Side-chain choices in a minibinder against RuvC

How do you grip a surface that is greasy in the middle and charged around the rim? This site on RuvC, the bacterial enzyme that cuts Holliday junctions, offers a helix rich in alanine and leucine, an exposed strand edge, and bordering arginines and aspartates. A binder has to cover the nonpolar part while leaving polar groups with partners or water.

The target sequence: MKVLGVDPGTYKTGWGFIEGTRGGFSRCEWGVIKPVKTRPLPQRLACVYDGLDDIRKKYVPDVIVCEDTFLHKDVRAALSIGRAWAMAALAAAKNGLPFSTYSPTEIKKSVTGYGRAGKEQMTSQIRTLLGISGEVPEDAADALSCAYCHLTDMRNYTQKPFLECAR

The starting minibinder, 77 residues long: GMSPLERLEAEMERFVERALDALRRLYAGMFVADENGRLQPPSGGVASEARVRALLRALDEIDRETRRYERRLAALQ

In silico complex, binder last:
């Protein structure tokens, strides 16, 4: 399974690609999309979409995944993040890919075994799990954590019963 | 009782709540939910052009309203 995780934002969008199974992975790539921050928001969103679409073309994922983070104290920040999140959904929708979401609690439990974990603990643990020896930007680590959560979710490996399978 | 600034901020908060709800509905409408709530491609393989355009129109409207809010906020300074 090839999973593209996205940590959406209009100033920084993290991405993380993992190819593997529940039992292990064969490939891991990551980065950060950084639009020109002095550009208007629509242009920054276009940069996010174009960047994600380029990554999709390069790595050919089976699914795009995001953290479900629509809850935010600052309502204007929430709207900005929600629009960047929509760019990830659009990249999946226009290219016939599934789009999965995970709560922060689900992601933390998958990566650390606990539903509550600090940012440094999450980054350290995802590097260990994926065998990454170098530094990983926080936004990329968050995206990799989301991809890892999807890769290890048992529900993504359940096959339809033989008698219910459509031809 | 509310000041003009307080009224403007309350108006924007209500708009943001409606906008986020609309974005959630519009992006989900580009997919079909499976039994686990996962968003899958529709039977045609990709989201319809009409659904993609609806999302893009909503994003344009949100941008216009955000710019309008910024102008009204500046006018109160």
């Amino acid at each position: 399974m090839k999973v593209l995780g996205v940590d959406p934002g209009t100033y920084k969008t993290g991405w993380g690609f993992i190819e593997g199974t529940r039992g292990g992975f064969s490939r891991c790539e990551w980065g950060v999309i950084k639009p020109v921050k002095t550009r208007p928001l629509p242009q920054r969103l276009a940069c996010v979409y174009d960047g994600l679409d380029d990554i999709r073309k390069k790595y050919v994922p089976d699914v795009i995944v995001c953290e479900d983070t629509f809850l935010h104290k600052d309502v204007r920040a929430a709207l900005s993040i929600g629009r960047a999140w929509a760019m990830a959904a659009l990249a999946a929708a226009k290219n016939g890919l599934p789009f999965s979401t995970y709560s922060p609690t689900e992601i933390k439990k998958s990566v650390t075994g606990y539903g509550r974990a600090g940012k440094e603990q999450m980054t350290s643990q995802i590097r260990t799990l994926l065998g990454i020896s170098g530094e990983v930007p926080e936004d990329a680590a968050d995206a990799l954590s989301c991809a890892y959560c999807h890769l290890t979710d048992m529900r993504n490996y359940t096959q339809k019963p033989f008698l219910e399978c459509a031809r | 009782g509310m000041s003009p600034l307080e009224r403007l901020e309350a108006e924007m908060e209500r708009f943001v709540e409606r906008a986020l709800d609309a974005l959630r509905r519009l992006y989900a409408g580009m997919f079909v939910a499976d039994e686990n709530g996962r968003l899958q491609p529709p039977s045609g393989g990709v989201a319809s052009e009409a659904r993609v355009r609806a999302l893009l129109r909503a994003l344009d409207e949100i941008d216009r309203e955000t710019r309008r809010y910024e102008r009204r906020l500046a006018a109160l300074q």

All structures and outcomes here are computed, not measured in an experiment. Each round makes one substitution in the current lead, which is initially the starting binder.

1. Problem: Binder loop residue Phe31 rests against target Ala92, Ala93 and Phe99. What follows from changing phenylalanine 31 to isoleucine? Solution: Predicted affinity falls, so Phe31 stays. The binder docks differently, with Ile31 against target Thr101. The broad ring probably fills the original patch better than a branched chain can.

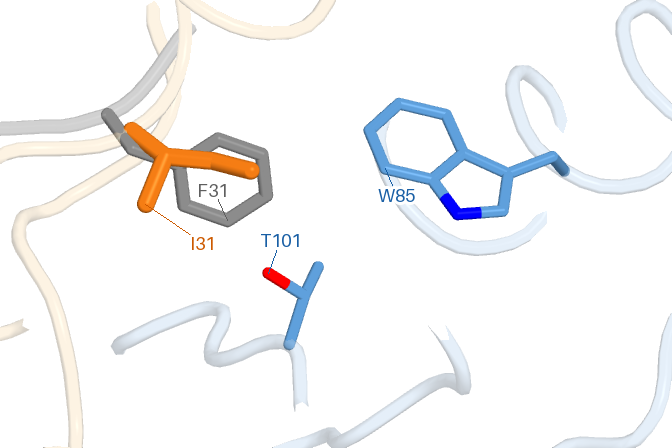
Phenylalanine 31 (gray, overlaid on the new pose) to isoleucine (orange), with target Trp85 and Thr101 (blue). Each close-up shows one of several predicted models, with close polar atoms joined by dashes; the text counts only contacts that most of the models share.

2. Problem: Met30, in the binder's first helix, touches target Leu90 and Ala93. How does methionine 30 to valine fare? Solution: Predicted binding is much weaker, and the lead is unchanged. Val30 makes no lasting contact, and the binder shifts, loosening other first-helix contacts. Valine is likely too short to span the gap.

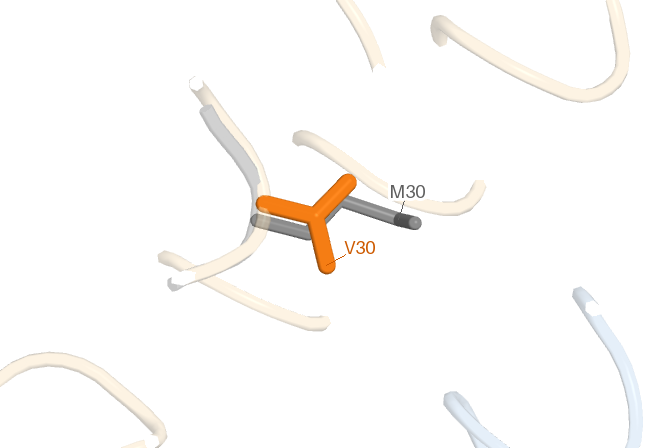
Methionine 30 to valine, overlaid in the new pose, with no target residue near enough to show.

3. Problem: Asp63, in the binder's second helix, lies against target Pro42. What does aspartate 63 to valine do? Solution: Predicted affinity falls sharply, so Asp63 remains. No reliable bound arrangement emerges. Target Arg83 is nearby, so an acid may suit this spot better than a hydrocarbon.

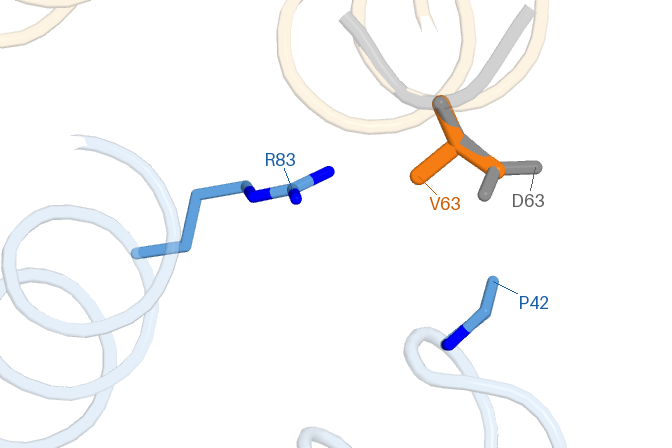
Aspartate 63 to valine, placed on the earlier pose beside target Pro42 and Arg83.

4. Problem: Leu20, in the binder's first helix, nestles among target Phe70, Ala78 and Leu79. What about leucine 20 to threonine? Solution: The variant is a far poorer predicted binder and is set aside. Thr20 loses hold of the cluster, the pose shifts, and binder Val16 and Met30 lose contacts too. This hydrophobic hollow seems to need a larger, nonpolar side chain.

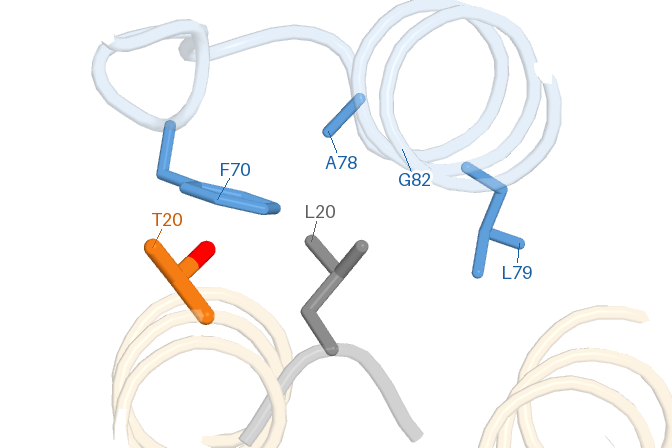
Leucine 20 to threonine, with target Phe70, Ala78, Leu79 and Gly82.

5. Problem: Binder loop residue Pro41 sits against target Gly96, Leu97 and Pro98. What comes of proline 41 to phenylalanine? Solution: Predicted affinity is about the same, and the lead keeps proline. Phe41 only grazes target Pro98 in a different docking arrangement, so the tie does not show that the two residues do the same job.

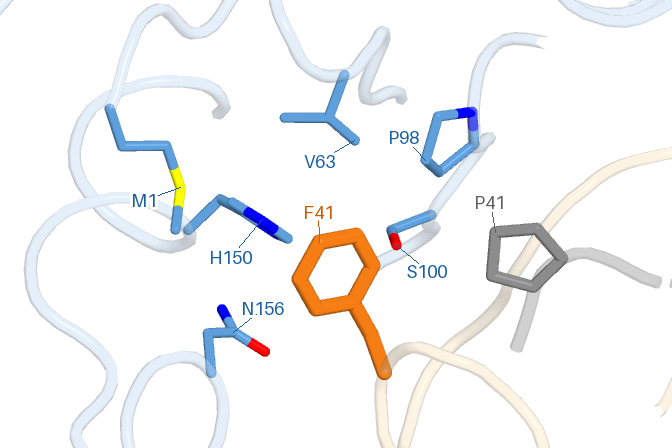
Proline 41 to phenylalanine, overlaid in the new pose, with target residues including Pro98, Ser100 and His150.

6. Problem: Arg67, in the binder's second helix, has no persistent target contact. What is the effect of arginine 67 to proline? Solution: The variant is predicted to bind far more weakly and is dropped. It cannot be placed on RuvC with confidence. Proline lacks the backbone hydrogen that a helix needs, so it probably distorts the scaffold.

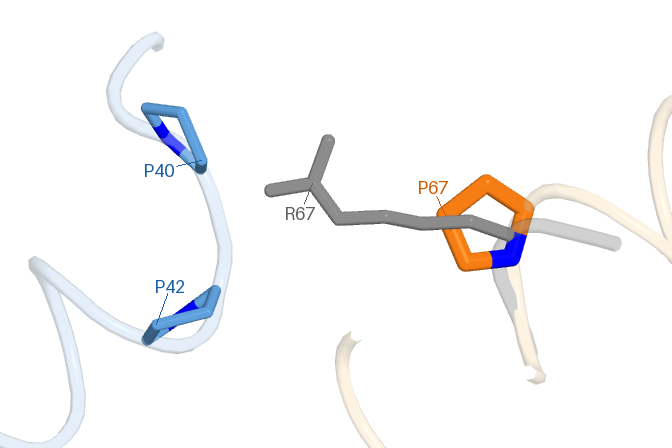
Arginine 67 to proline, placed on the earlier pose near target Pro40 and Pro42.

7. Problem: Ala19, in the binder's first helix, just brushes target Leu79. How does alanine 19 to leucine turn out? Solution: Predicted affinity falls steeply, and alanine stays. The binder's position becomes uncertain, leaving no trustworthy contacts to read. There may simply be too little room for leucine.

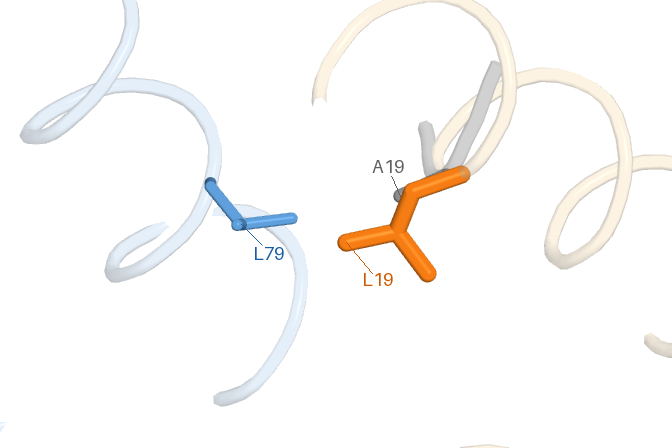
Alanine 19 to leucine, placed on the earlier pose beside target Leu79.

8. Problem: Leu73, in the binder's second helix, makes no lasting contact with RuvC. What does leucine 73 to isoleucine do? Solution: Predicted affinity rises, and this variant becomes the current lead, carrying Ile73 forward. Isoleucine makes no lasting contact either, so the interface does not explain the gain.

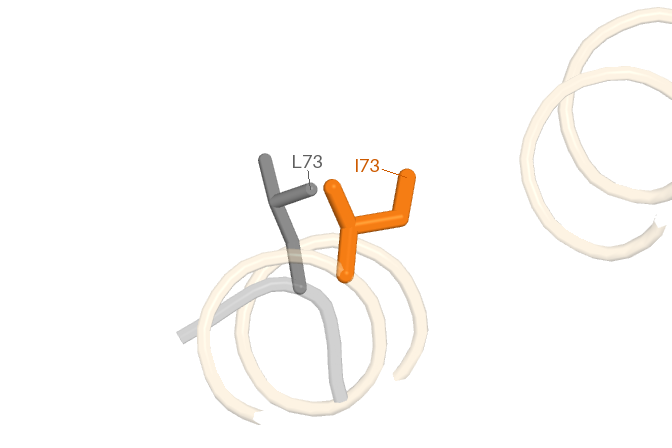
Leucine 73 to isoleucine, overlaid in the new pose, with no target residue within drawing range.

9. Problem: In the current lead, first-helix Met12 touches target Arg76. What about methionine 12 to phenylalanine? Solution: Predicted binding is essentially unchanged, so Met12 remains. The ring reaches target Val75 as well as Arg76, but extra contact at this edge apparently adds little.

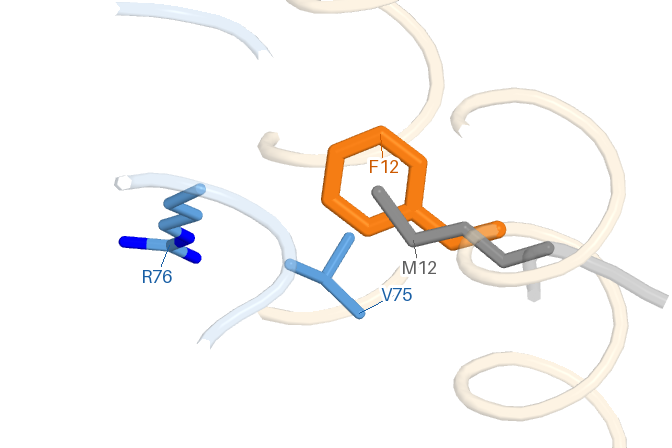
Methionine 12 to phenylalanine, with target Val75 and Arg76.

10. Problem: Val16, in the binder's first helix, meets target Val75, Arg76 and Leu79. What follows from valine 16 to asparagine? Solution: Predicted affinity holds roughly level, and the lead stands. Asn16 keeps only the Leu79 contact, and binder Arg24 loses its salt bridge to target Asp68. Position 16 may be exposed enough to accept a polar group.

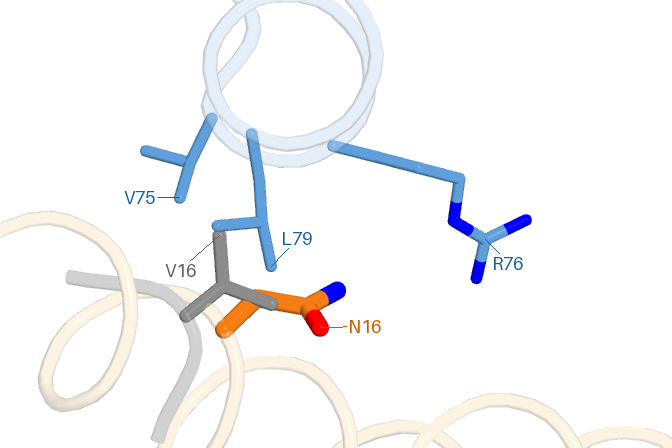
Valine 16 to asparagine, with target Val75, Arg76 and Leu79.

11. Problem: Arg24, in the binder's first helix, pairs with target Asp68 and leans on target Phe70. How does arginine 24 to isoleucine fare? Solution: Predicted binding is far weaker, so arginine stays. Ile24 only skims target Leu71, and the shifted binder loses Leu20's contacts with target Phe70 and Ala78. A branched, nonpolar residue here may disturb how the helix seats.

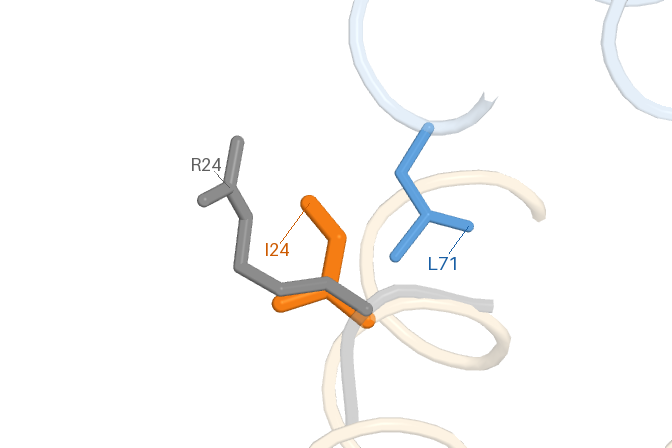
Arginine 24 to isoleucine, overlaid in the new pose beside target Leu71.

12. Problem: Binder Val16 still lies against target Val75, Arg76 and Leu79. What comes of valine 16 to threonine? Solution: The variant is predicted to bind about as tightly, and valine is retained. Thr16 keeps the same partners, probably because it closely matches valine's shape. As with asparagine, polarity seems tolerated here.

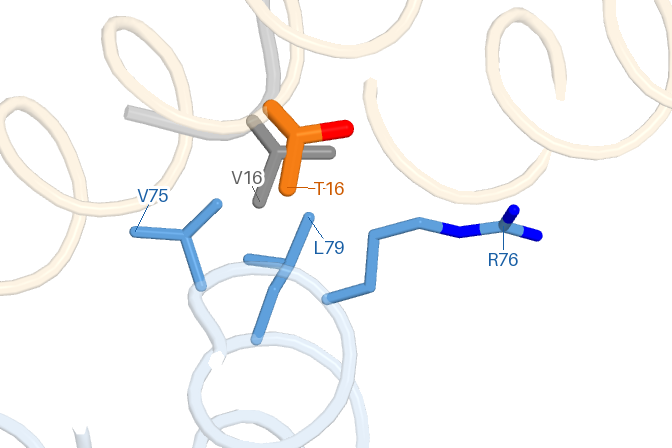
Valine 16 to threonine, with target Val75, Arg76 and Leu79.

13. Problem: Binder Arg24 bridges to target Asp68 and touches target Phe70. What does arginine 24 to glutamate do? Solution: Predicted affinity hardly moves, and the lead is unchanged. Glu24 has no steady partner, and binder Arg38 stops packing against target Tyr102. The salt bridge therefore looks dispensable. Isoleucine's penalty more likely reflects its branching or greasiness, since arginine and glutamate are both flexible, polar and comfortable in helices.

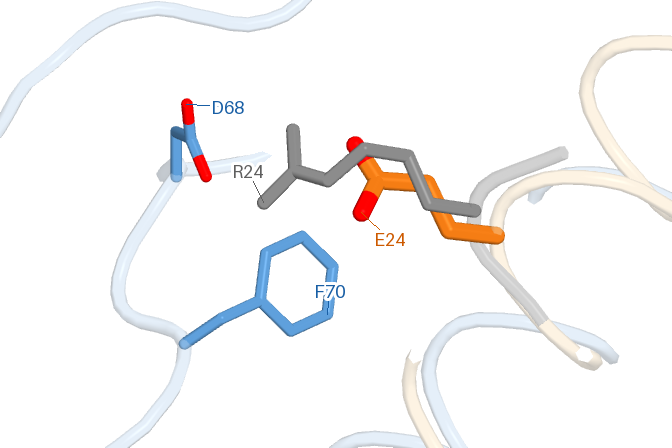
Arginine 24 to glutamate, with target Asp68 and Phe70.

14. Problem: Gln40, in the binder's second strand, lightly touches target Pro98. What about glutamine 40 to arginine? Solution: The variant is a poorer predicted binder and is not kept. In a different pose, Arg40 hydrogen-bonds to target Asn156 but sits near target Arg155. Repulsion between the positive charges may outweigh the new bond.

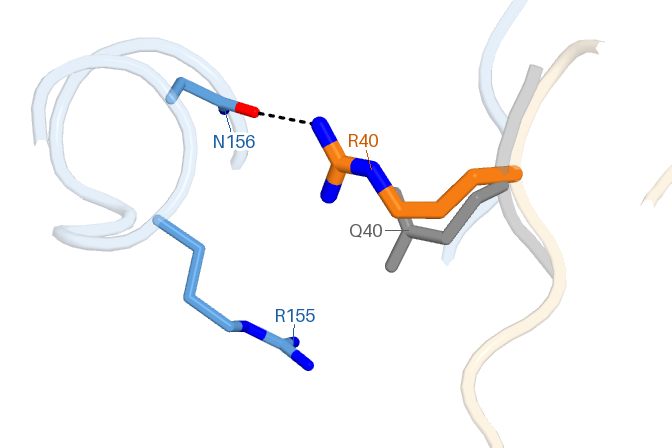
Glutamine 40 to arginine, overlaid in the new pose with target Arg155 and Asn156.

15. Problem: Leu59, in the binder's second helix, presses against target Arg83 and Ala86. What is the effect of leucine 59 to glutamine? Solution: Predicted affinity falls a long way, so leucine stays. No dependable docking is found. Burying an amide here would likely strip away its water without supplying replacement hydrogen bonds.

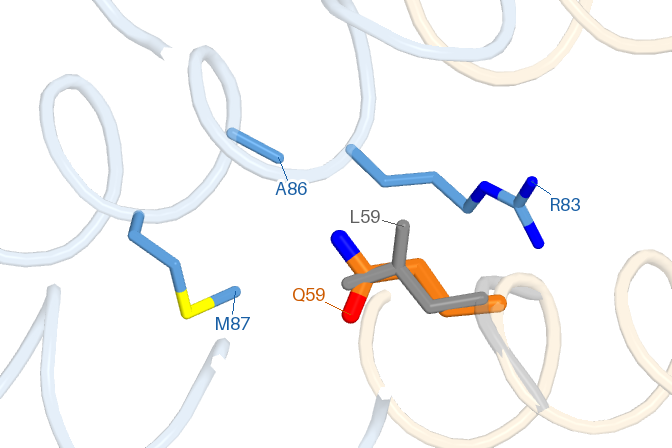
Leucine 59 to glutamine, placed on the earlier pose with target Arg83, Ala86 and Met87.

16. Problem: Leu39, in the binder's second strand, meets target Phe99 through both packing and a backbone hydrogen bond. How does leucine 39 to valine turn out? Solution: Predicted binding is weaker, and Leu39 remains. The binder sits differently, with Val39 making no stable contact. Valine could form the same backbone bond, so leucine's longer side chain probably helps hold the strands together.

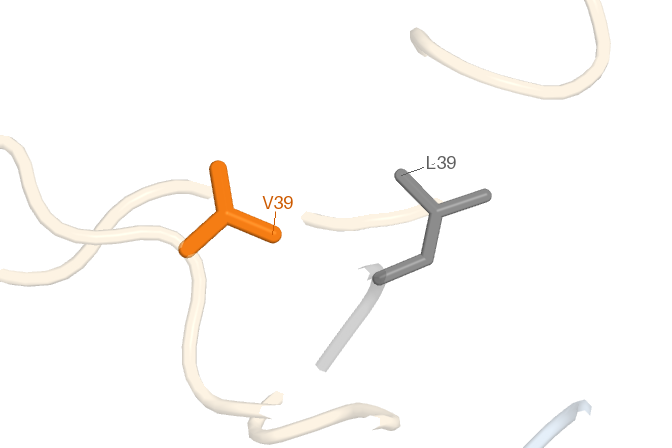
Leucine 39 to valine, overlaid in the new pose, with no target residue close enough to appear.

17. Problem: Tyr27, in the binder's first helix, contacts target Phe70, Trp85, Ala89 and Phe99. What follows from tyrosine 27 to valine? Solution: The variant is predicted to bind much more tightly and becomes the current lead. Val27 trades target Phe70 for Ala86 and keeps the other partners. On the binder's second helix, Thr66 gains a hydrogen bond to target Arg83, Glu70 meets target Arg76, and Asp63 touches target Leu41 while losing its salt bridge to Arg83. The smaller side chain may let both helices settle more snugly.

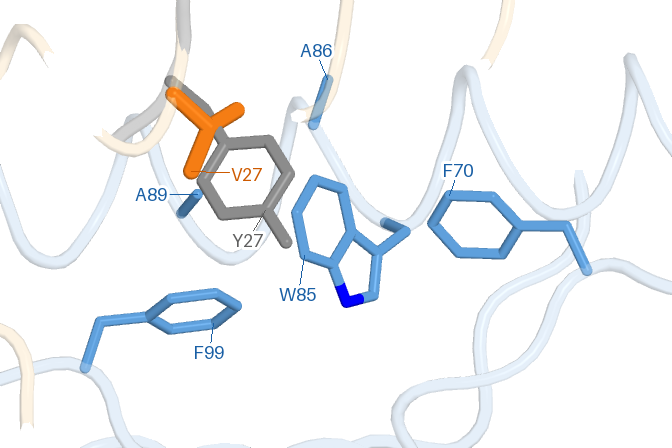
Tyrosine 27 to valine, with target Phe70, Trp85, Ala86, Ala89 and Phe99.

The best design combines leucine 73 to isoleucine with tyrosine 27 to valine. It is a far better predicted binder than the start, and its interface is modelled with confidence.

Its sequence: GMSPLERLEAEMERFVERALDALRRLVAGMFVADENGRLQPPSGGVASEARVRALLRALDEIDRETRRYERRIAALQ

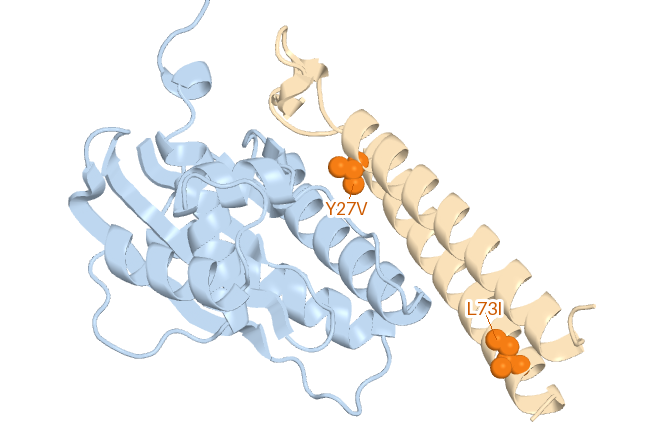
The final complex, with RuvC pale blue, the binder pale orange, and binder Val27 and Ile73 as orange spheres.

So what does RuvC want from a binder? The predictions favor nonpolar side chains sized to fit its helix and the neighboring aromatic rings. On the binder, that means leucine at 20 and 59, compact valine at 27, long methionine at 30 and aromatic phenylalanine at 31. They also favor Leu39 at the backbone pairing with target Phe99. Binder Arg38 and Ala47 add polar links to target Asp153 and Ala93 respectively, though neither is varied here.

The edges appear more forgiving. Binder position 12 accepts a ring, 16 accepts small polar residues, and 24 accepts a flexible side chain of either charge. Aspartate is preferred to valine at 63, and isoleucine to leucine at 73, the latter for no visible reason. In the binder, the predictions argue against polar residues at 20 and 59, shorter branched ones at 30, 31 and 39, bulk at 19 and 27, isoleucine at 24, proline within the second helix, and added positive charge at 40, near target Arg155.